# Designing a minibinder against restriction endonuclease subunit S

The target is restriction endonuclease subunit S from Mycoplasmopsis felis, possibly a single domain of it.

Target sequence: MKKVLVPRVRFKGFDEVWEQDNIGEVFELTRGEVLSQRKIRNKKMGEYIYPVFSSQTLNNGLLGFYNNFLFKNSITWTTDGANAGTVLYRDGLFYATNVCGVMLQKTSIKPSSYFAHEINVKVKRHVIKAGNPKLMINVLREVLINFSKNKLLSFPVKEKNKRFRP

Starting binder sequence: MEKKIKDYSKAELKEMLRIGANKQAKELGFEITEKQINFLFSVLRNQFVNAPDAPIDDFYKTRDKIIADFFEMAIEMAKQ

Structure prediction before any mutation:
């Protein structure tokens, strides 16, 4: 590696150097599984500690809590309804119903609130509005998102204790 | 009594973010700009877009995770 001045870390939406790819190339797109409302608790209790997400808008889609999970540290989206295309990051272990889409890690690029925000902004125009609004996996897969494969960011100038020139 | 996100103004929520971000920055030996604070706030607000009744503790937890991830990415990038 050639010795060069290290650029400052810049965090303006990571737009210093952007690469684009389809969502389907970055994340694995799937859905949750059917879960009867009777099996869900409205509060955390005992082993019922895992949030259950669905397609509804209210409470960011939180239906309640279950004693098992399907996913971890992943992005969800609402597949249909008035607020189809609502994209949120879910930290930790969770369950999602069959009407809740889930974006799983597929590469070294981890799901995050940052990608959820980026995707949320970009998918609104792709919601199919004929009849009940929908954002289908086959449409979402082809949406382009910006990210930095090279992770070119500048450090703040006041980092003193561990400062190195690579 | 449990306070909810809707009990706070946009300015108050942003100040909560700024306080948390400056605290972590100081602990790590970084400085964070207001432009970076504005970006982090937009990311944080997205996570509660349809959850005005969520407890404020959920906002604090999500805030801290978002800030930690921000600095983790910064540290990772500096190693390249």

All structures and binding outcomes here are computed predictions, not measurements.

## Variant 1

For the binder edits Glu31→Asp, Phe48→Leu and Ala51→Pro, predicted binding is much lower than in the starting design. Glu31 forms a salt bridge with the target's Lys158, whereas the shorter Asp makes no lasting contact. Pro51 loses alanine's packing on target Asn60, which position 48 only grazes either way. The binder also shifts, so several losses may contribute.

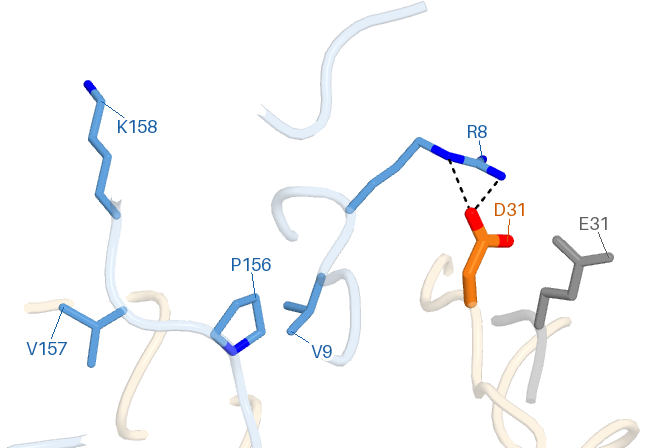
Glu31→Asp near target Val9, Pro156 and Lys158, with the old side chain gray, the new one orange and target residues blue. In every panel, a dashed line is a polar contact in that particular model; only those that persist from model to model count as bonds in the text.

## Variant 2

Gln36→Asp yields an improved binder in the prediction and becomes the best design so far. Gln36, in helix 2, has no stable contact, and Asp only brushes the target's Phe11 and Phe14. The benefit is probably indirect: the binder settles differently, so that its Gly29 and Glu31 form backbone hydrogen bonds with target Val9, against which its Phe30 packs. Some helix 3 contacts are lost in exchange.

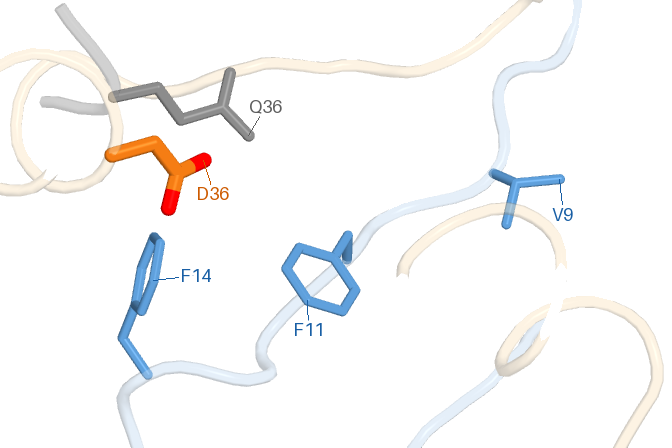
Gln36→Asp with target Val9, Phe11 and Phe14.

## Variant 3

For the Met73→His variant, the modelled interface binds much worse. In helix 3, Met73 packs on the target's Phe11 and Leu153; histidine keeps Leu153 but trades Phe11 for Phe155. The binder moves and loses its backbone bonds to target Val9. With these neighbors, a flexible, nonpolar chain may fit better than a polar ring.

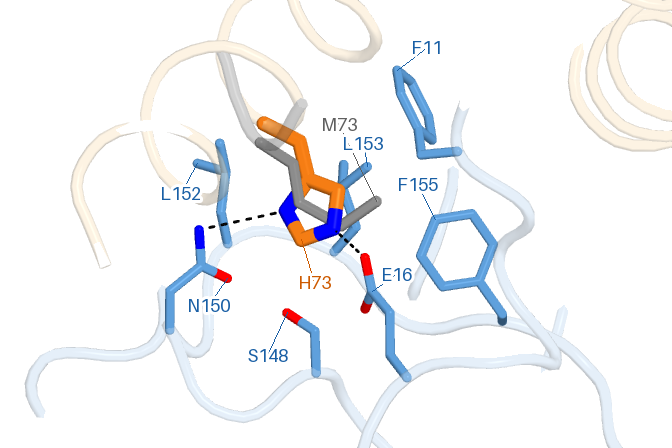
Met73→His with target Phe11, Leu153 and Phe155.

## Variant 4

With Met77→Arg, predicted binding weakens. Methionine, in helix 3, packs on the target's Phe11 and Gly13, while arginine ends up near the target's positively charged Lys160. Repulsion in this orientation may contribute, as may the loss of the backbone bonds to target Val9.

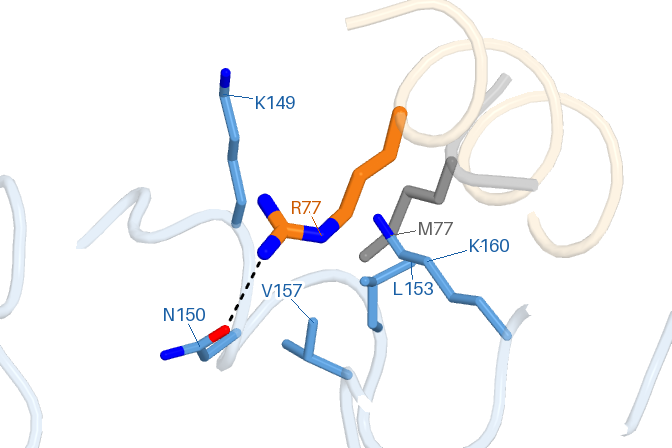
Met77→Arg with target Asn150, Leu153 and Lys160, the old binder laid onto the new pose.

## Variant 5

For Phe30→Tyr, Val49→Tyr and Asn50→Asp, expected binding is lower. Among these loop residues, Tyr30 leaves the target's Val9 for Pro7 and Phe155, and Tyr49 gains packing on target Thr57 and Thr86. Asp50 retains the backbone pairing with target Asn59 and Asn60 but loses other contacts with Asn60. The bonds to target Val9 also disappear, and the new packing apparently fails to compensate.

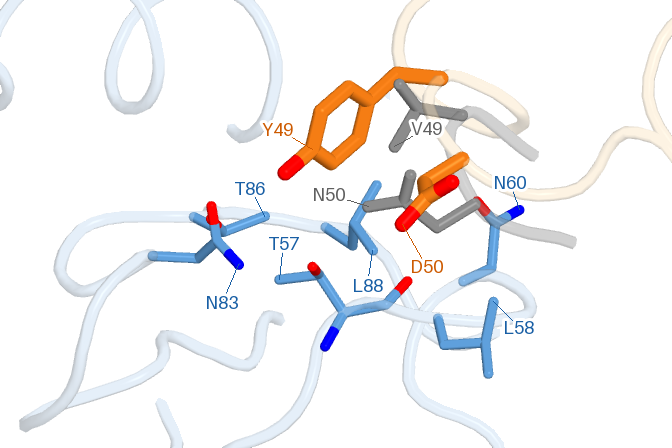
Asn50→Asp and Val49→Tyr with target Thr57, Asn60 and Thr86.

## Variant 6

Gln47→Glu with Val49→Ala gives a severely impaired binder in the prediction, with no reliable placement on the target. Val49 has little contact to lose, but Gln47, in helix 2, packs on target Tyr89 and Ser113 and hydrogen-bonds to the Tyr89 backbone. Glutamate adds charge and lacks the amide hydrogen-bond donor, making it the likelier cause.

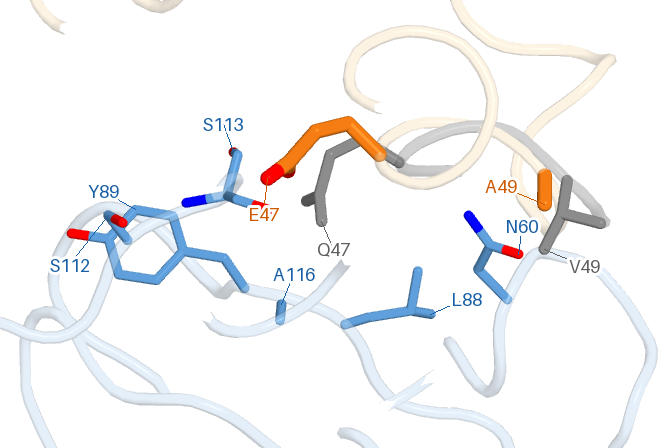
Gln47→Glu and Val49→Ala laid onto the earlier pose, with target Asn60, Tyr89 and Ser113.

## Variant 7

For the Lys65→Arg and Asp69→Asn variant, the computed interface binds far worse, and its position is uncertain. In helix 3, Lys65 only skims target Asp91, and Asp69 skims target Tyr114, Leu152 and Leu153. Both edits are conservative, and these light contacts do not explain the result.

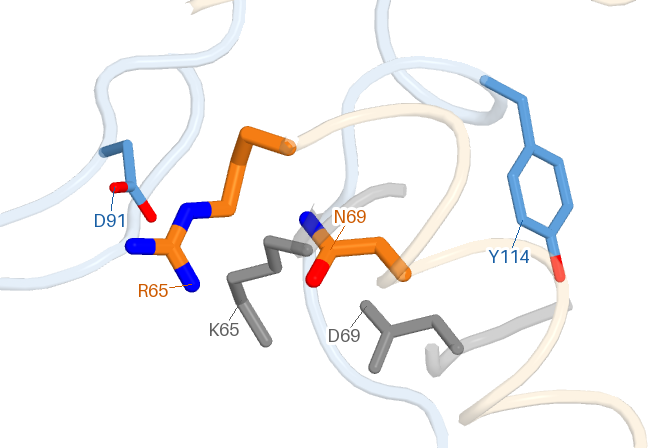
Lys65→Arg and Asp69→Asn with target Asp91 and Tyr114.

## Variant 8

With Lys26→Pro and Asn46→Glu, predicted binding weakens sharply and no dependable pose emerges. Asn46, in helix 2, hydrogen-bonds to the target's Val87 backbone and Asn120 and packs on its His117, an arrangement that a longer, charged residue may not reproduce. Lys26 has no persistent contact, but proline could distort helix 1, so either edit may be responsible.

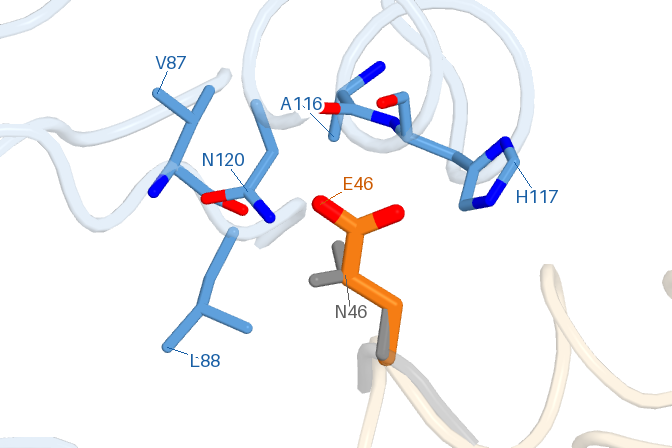
Asn46→Glu laid onto the earlier pose, with target Val87, His117 and Asn120.

## Variant 9

For Gly29→Trp, Ala51→Leu and Ile66→Ser, modelled binding is much lower, without a well-defined complex. The loop at Gly29 bonds to the target's Val9 backbone and may need glycine's flexibility. Leucine could crowd target Asn60, where Ala51 rests. In helix 3, serine removes the nonpolar bulk that Ile66 sets against target Ser113 and Tyr114.

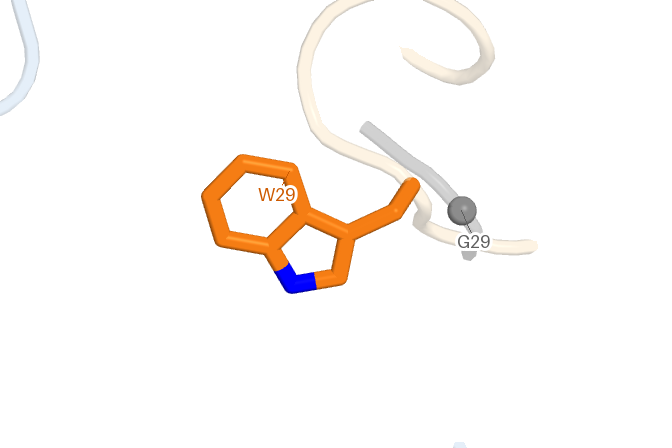
Gly29→Trp, with no target residue near enough to be drawn.

## Variant 10

Thr33→Phe, Leu40→Ala and Ile67→Thr together give a greatly impaired binder in the model. Phe33 loses threonine's light touch on target Arg10, while Ala40 and Thr67 both have less contact with target Tyr114. The binder shifts, and its Phe39 leaves target Phe14 and Phe155. Shrinking two nonpolar residues may undermine the packing of helices 2 and 3.

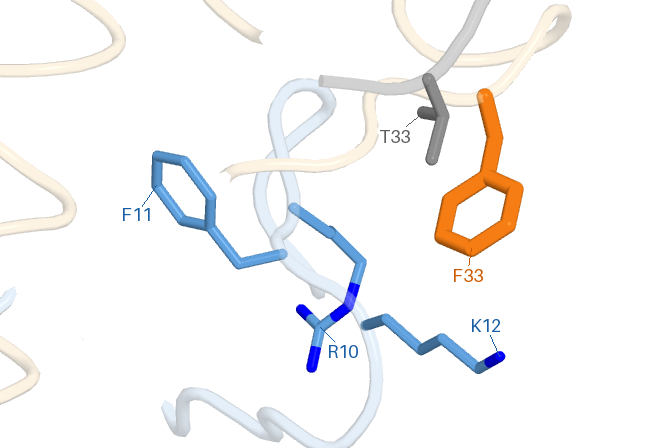
Thr33→Phe with target Arg10, Phe11 and Lys12.

## Variant 11

For the Lys35→Arg, Ala51→Ile and Glu72→Lys variant, the predicted interface binds far worse and cannot be located with confidence. Lys35 has no regular target contact. Isoleucine adds bulk where Ala51 meets target Asn60, and Lys72 reverses the charge of a residue lying against target Leu152. Crowding at position 51 is plausible but not isolated.

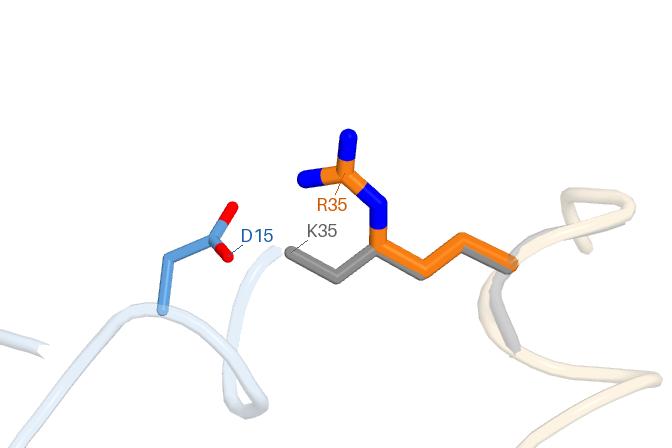
Lys35→Arg laid onto the earlier pose, with target Asp15.

## Variant 12

With Phe30→Trp, Phe39→Trp and Asn46→Val, expected binding drops steeply, leaving no credible pose. Phe30 rests on target Val9, and Phe39, in helix 2, nestles among target Phe14, Tyr114, Phe155 and Pro156. Tryptophan may be too large for either site, and valine cannot make Asn46's side-chain hydrogen bonds.

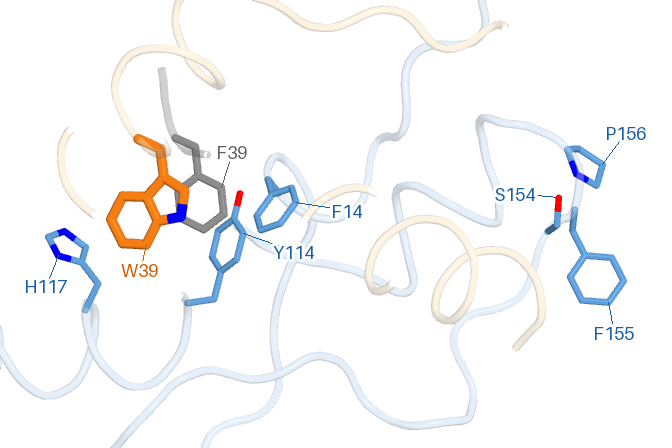
Phe39→Trp with target Phe14, Tyr114, Phe155 and Pro156.

## Variant 13

For Asp36→Ile and Phe39→Val, computed binding is lower. Ile36 packs more fully on the target's Phe11 than aspartate does, but Val39 reaches only Phe155 of the target's hydrophobic cluster. The pose also shifts. Losing the aromatic ring probably costs more than isoleucine adds.

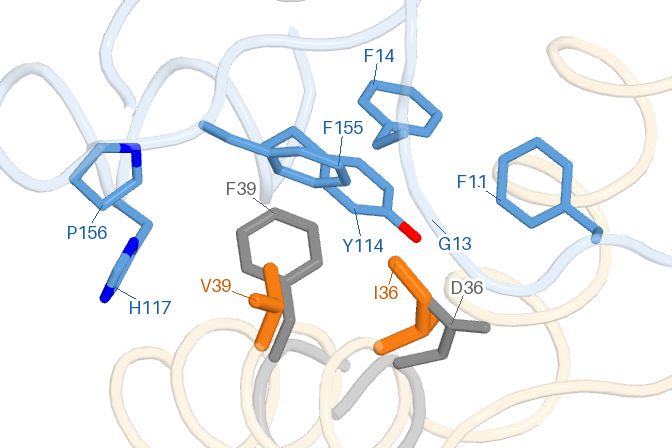
Phe39→Val and Asp36→Ile with target Phe11, Phe14, Tyr114 and Phe155.

## Variant 14

Ser42→Val, Val43→Gln and Gln47→His produce a strongly impaired binder in the prediction, with no settled position. All three lie in helix 2. Valine removes the hydroxyl with which Ser42 can bond to target His117. Glutamine puts a longer, polar chain where Val43 packs on target Ser113, Tyr114 and His117, and histidine may miss Gln47's bond to the target's Tyr89 backbone.

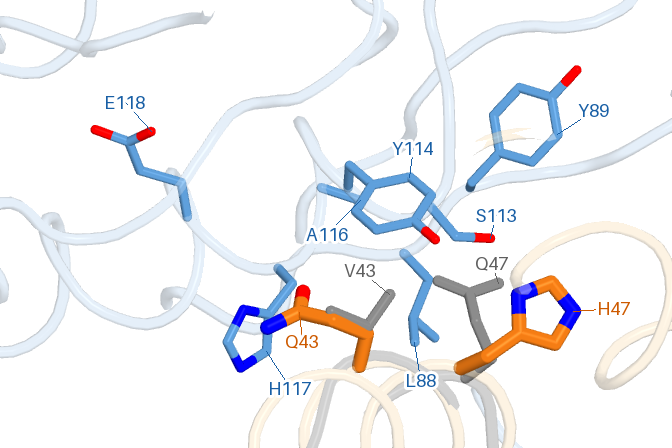
Gln47→His and Val43→Gln laid onto the earlier pose, with target Tyr89, Ser113, Tyr114 and His117.

## Variant 15

For the Val43→Ile variant, the modelled interface binds much worse, and no trustworthy pose remains. Isoleucine is nonpolar and branched like valine, but one carbon larger. Because this edit stands alone, it suggests that the space against target Ser113, Tyr114 and His117 is tightly limited.

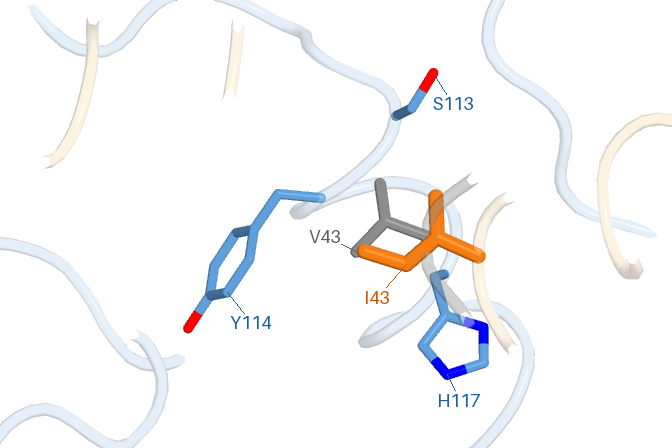
Val43→Ile with target Ser113, Tyr114 and His117.

## Variant 16

With Leu40→Met and Met77→Arg, predicted binding improves, and both edits join Asp36 in the best design so far. Met40 touches target Tyr114 less than leucine does, and Arg77 packs on target Asn150 in place of methionine's Phe11 and Gly13. The binder shifts, giving up its bonds to target Val9 while its Asp69 and Met73 pack on target Tyr114.

Only Met40 distinguishes this design from variant 4, so it makes the difference when Arg77 is present. Its flexibility may permit a pose that accommodates arginine.

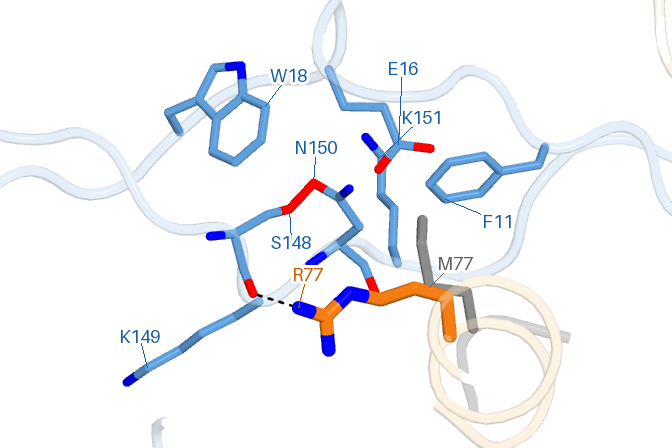
Met77→Arg with target Phe11, Glu16 and Asn150.

## Variant 17

For Asn50→Gln and Lys79→Met, expected binding is much lower. Gln50 preserves the loop's backbone hydrogen bonds to target Asn59 and Asn60 but loses its packing on Asn60. Met79 packs on target Phe155, whereas lysine only grazes target Leu152. These modest changes do not readily explain so large a loss.

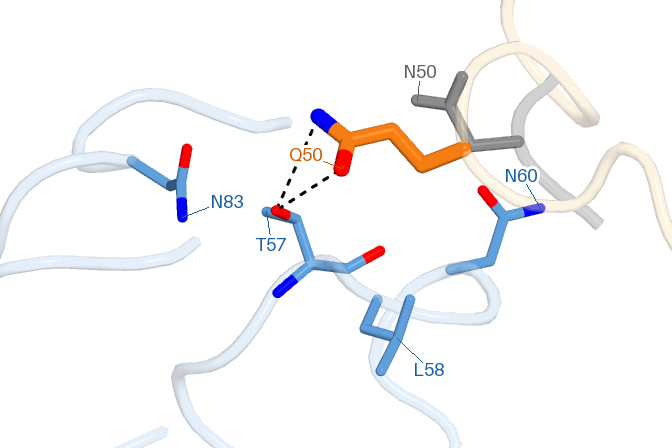
Asn50→Gln with target Thr57, Asn60 and Asn83.

## Variant 18

Asp53→Asn, Phe70→Tyr and Met73→His give an improved binder in the prediction, and all are carried forward. Position 53 has no lasting target contact before or after. In helix 3, Tyr70 keeps the target's Tyr114 and exchanges its Phe11 for Leu153. His73 leaves methionine's aromatic partners to pack on target Leu152 and Leu153, hydrogen-bonding to target Glu16 and, through its backbone, Asn150. The shift also brings binder Lys35 onto target Phe14 and binder Phe39 back onto target Phe155.

Unlike in variant 3, histidine finds polar partners, which suggests that its value depends on the surrounding edits.

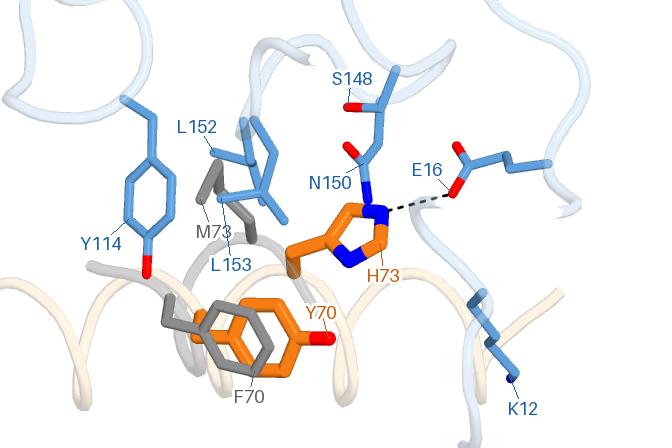
Met73→His and Phe70→Tyr with target Glu16, Tyr114, Asn150, Leu152 and Leu153.

## The final design

Variant 18 is the best overall, carrying Gln36→Asp, Leu40→Met, Asp53→Asn, Phe70→Tyr, Met73→His and Met77→Arg. It is predicted to bind far better than the starting design, with a confidently modelled interface.

Final sequence: MEKKIKDYSKAELKEMLRIGANKQAKELGFEITEKDINFMFSVLRNQFVNAPNAPIDDFYKTRDKIIADYFEHAIERAKQ

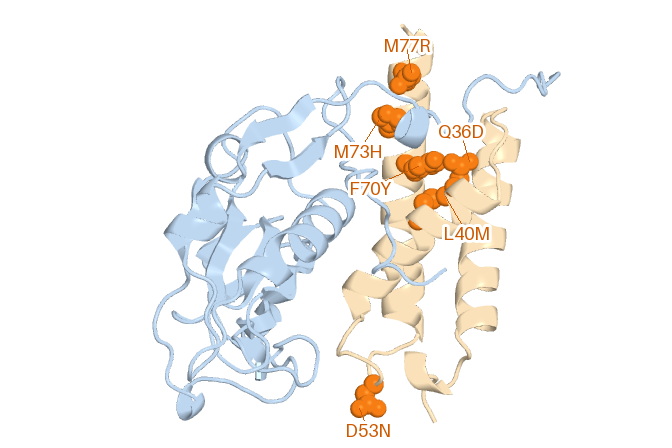
The final complex, with the target pale blue, the binder pale orange and side chains that differ from the start as orange spheres.

## What this target wants from a binder

The predictions favor a closely fitted helix 2. Binder position 43 needs a small nonpolar side chain, valine, against target Ser113, Tyr114 and His117. Phenylalanine at 39 suits the target's Phe14, Tyr114, Phe155 and Pro156. Neutral amides at binder positions 46, 47 and 50 supply hydrogen bonds around target Val87, Asn120, Tyr89 and Asn60, with a small alanine at 51 alongside. Apart from position 43, these preferences come from combined edits and are less certain.

Helix 3 is more adaptable. The predictions favor binder Ile66 and an aromatic residue at 70 against target Tyr114. They also favor His73 and Arg77 facing target Glu16, where the arginine forms a salt bridge, but only alongside supporting edits such as Met40, since each lowers predicted binding alone. Asp36 appears to help by changing how the binder sits.

The predictions argue against extra bulk at binder positions 43 and 51, resizing Phe39, and replacing the amides at 46, 47 and 50, even with close chemical relatives.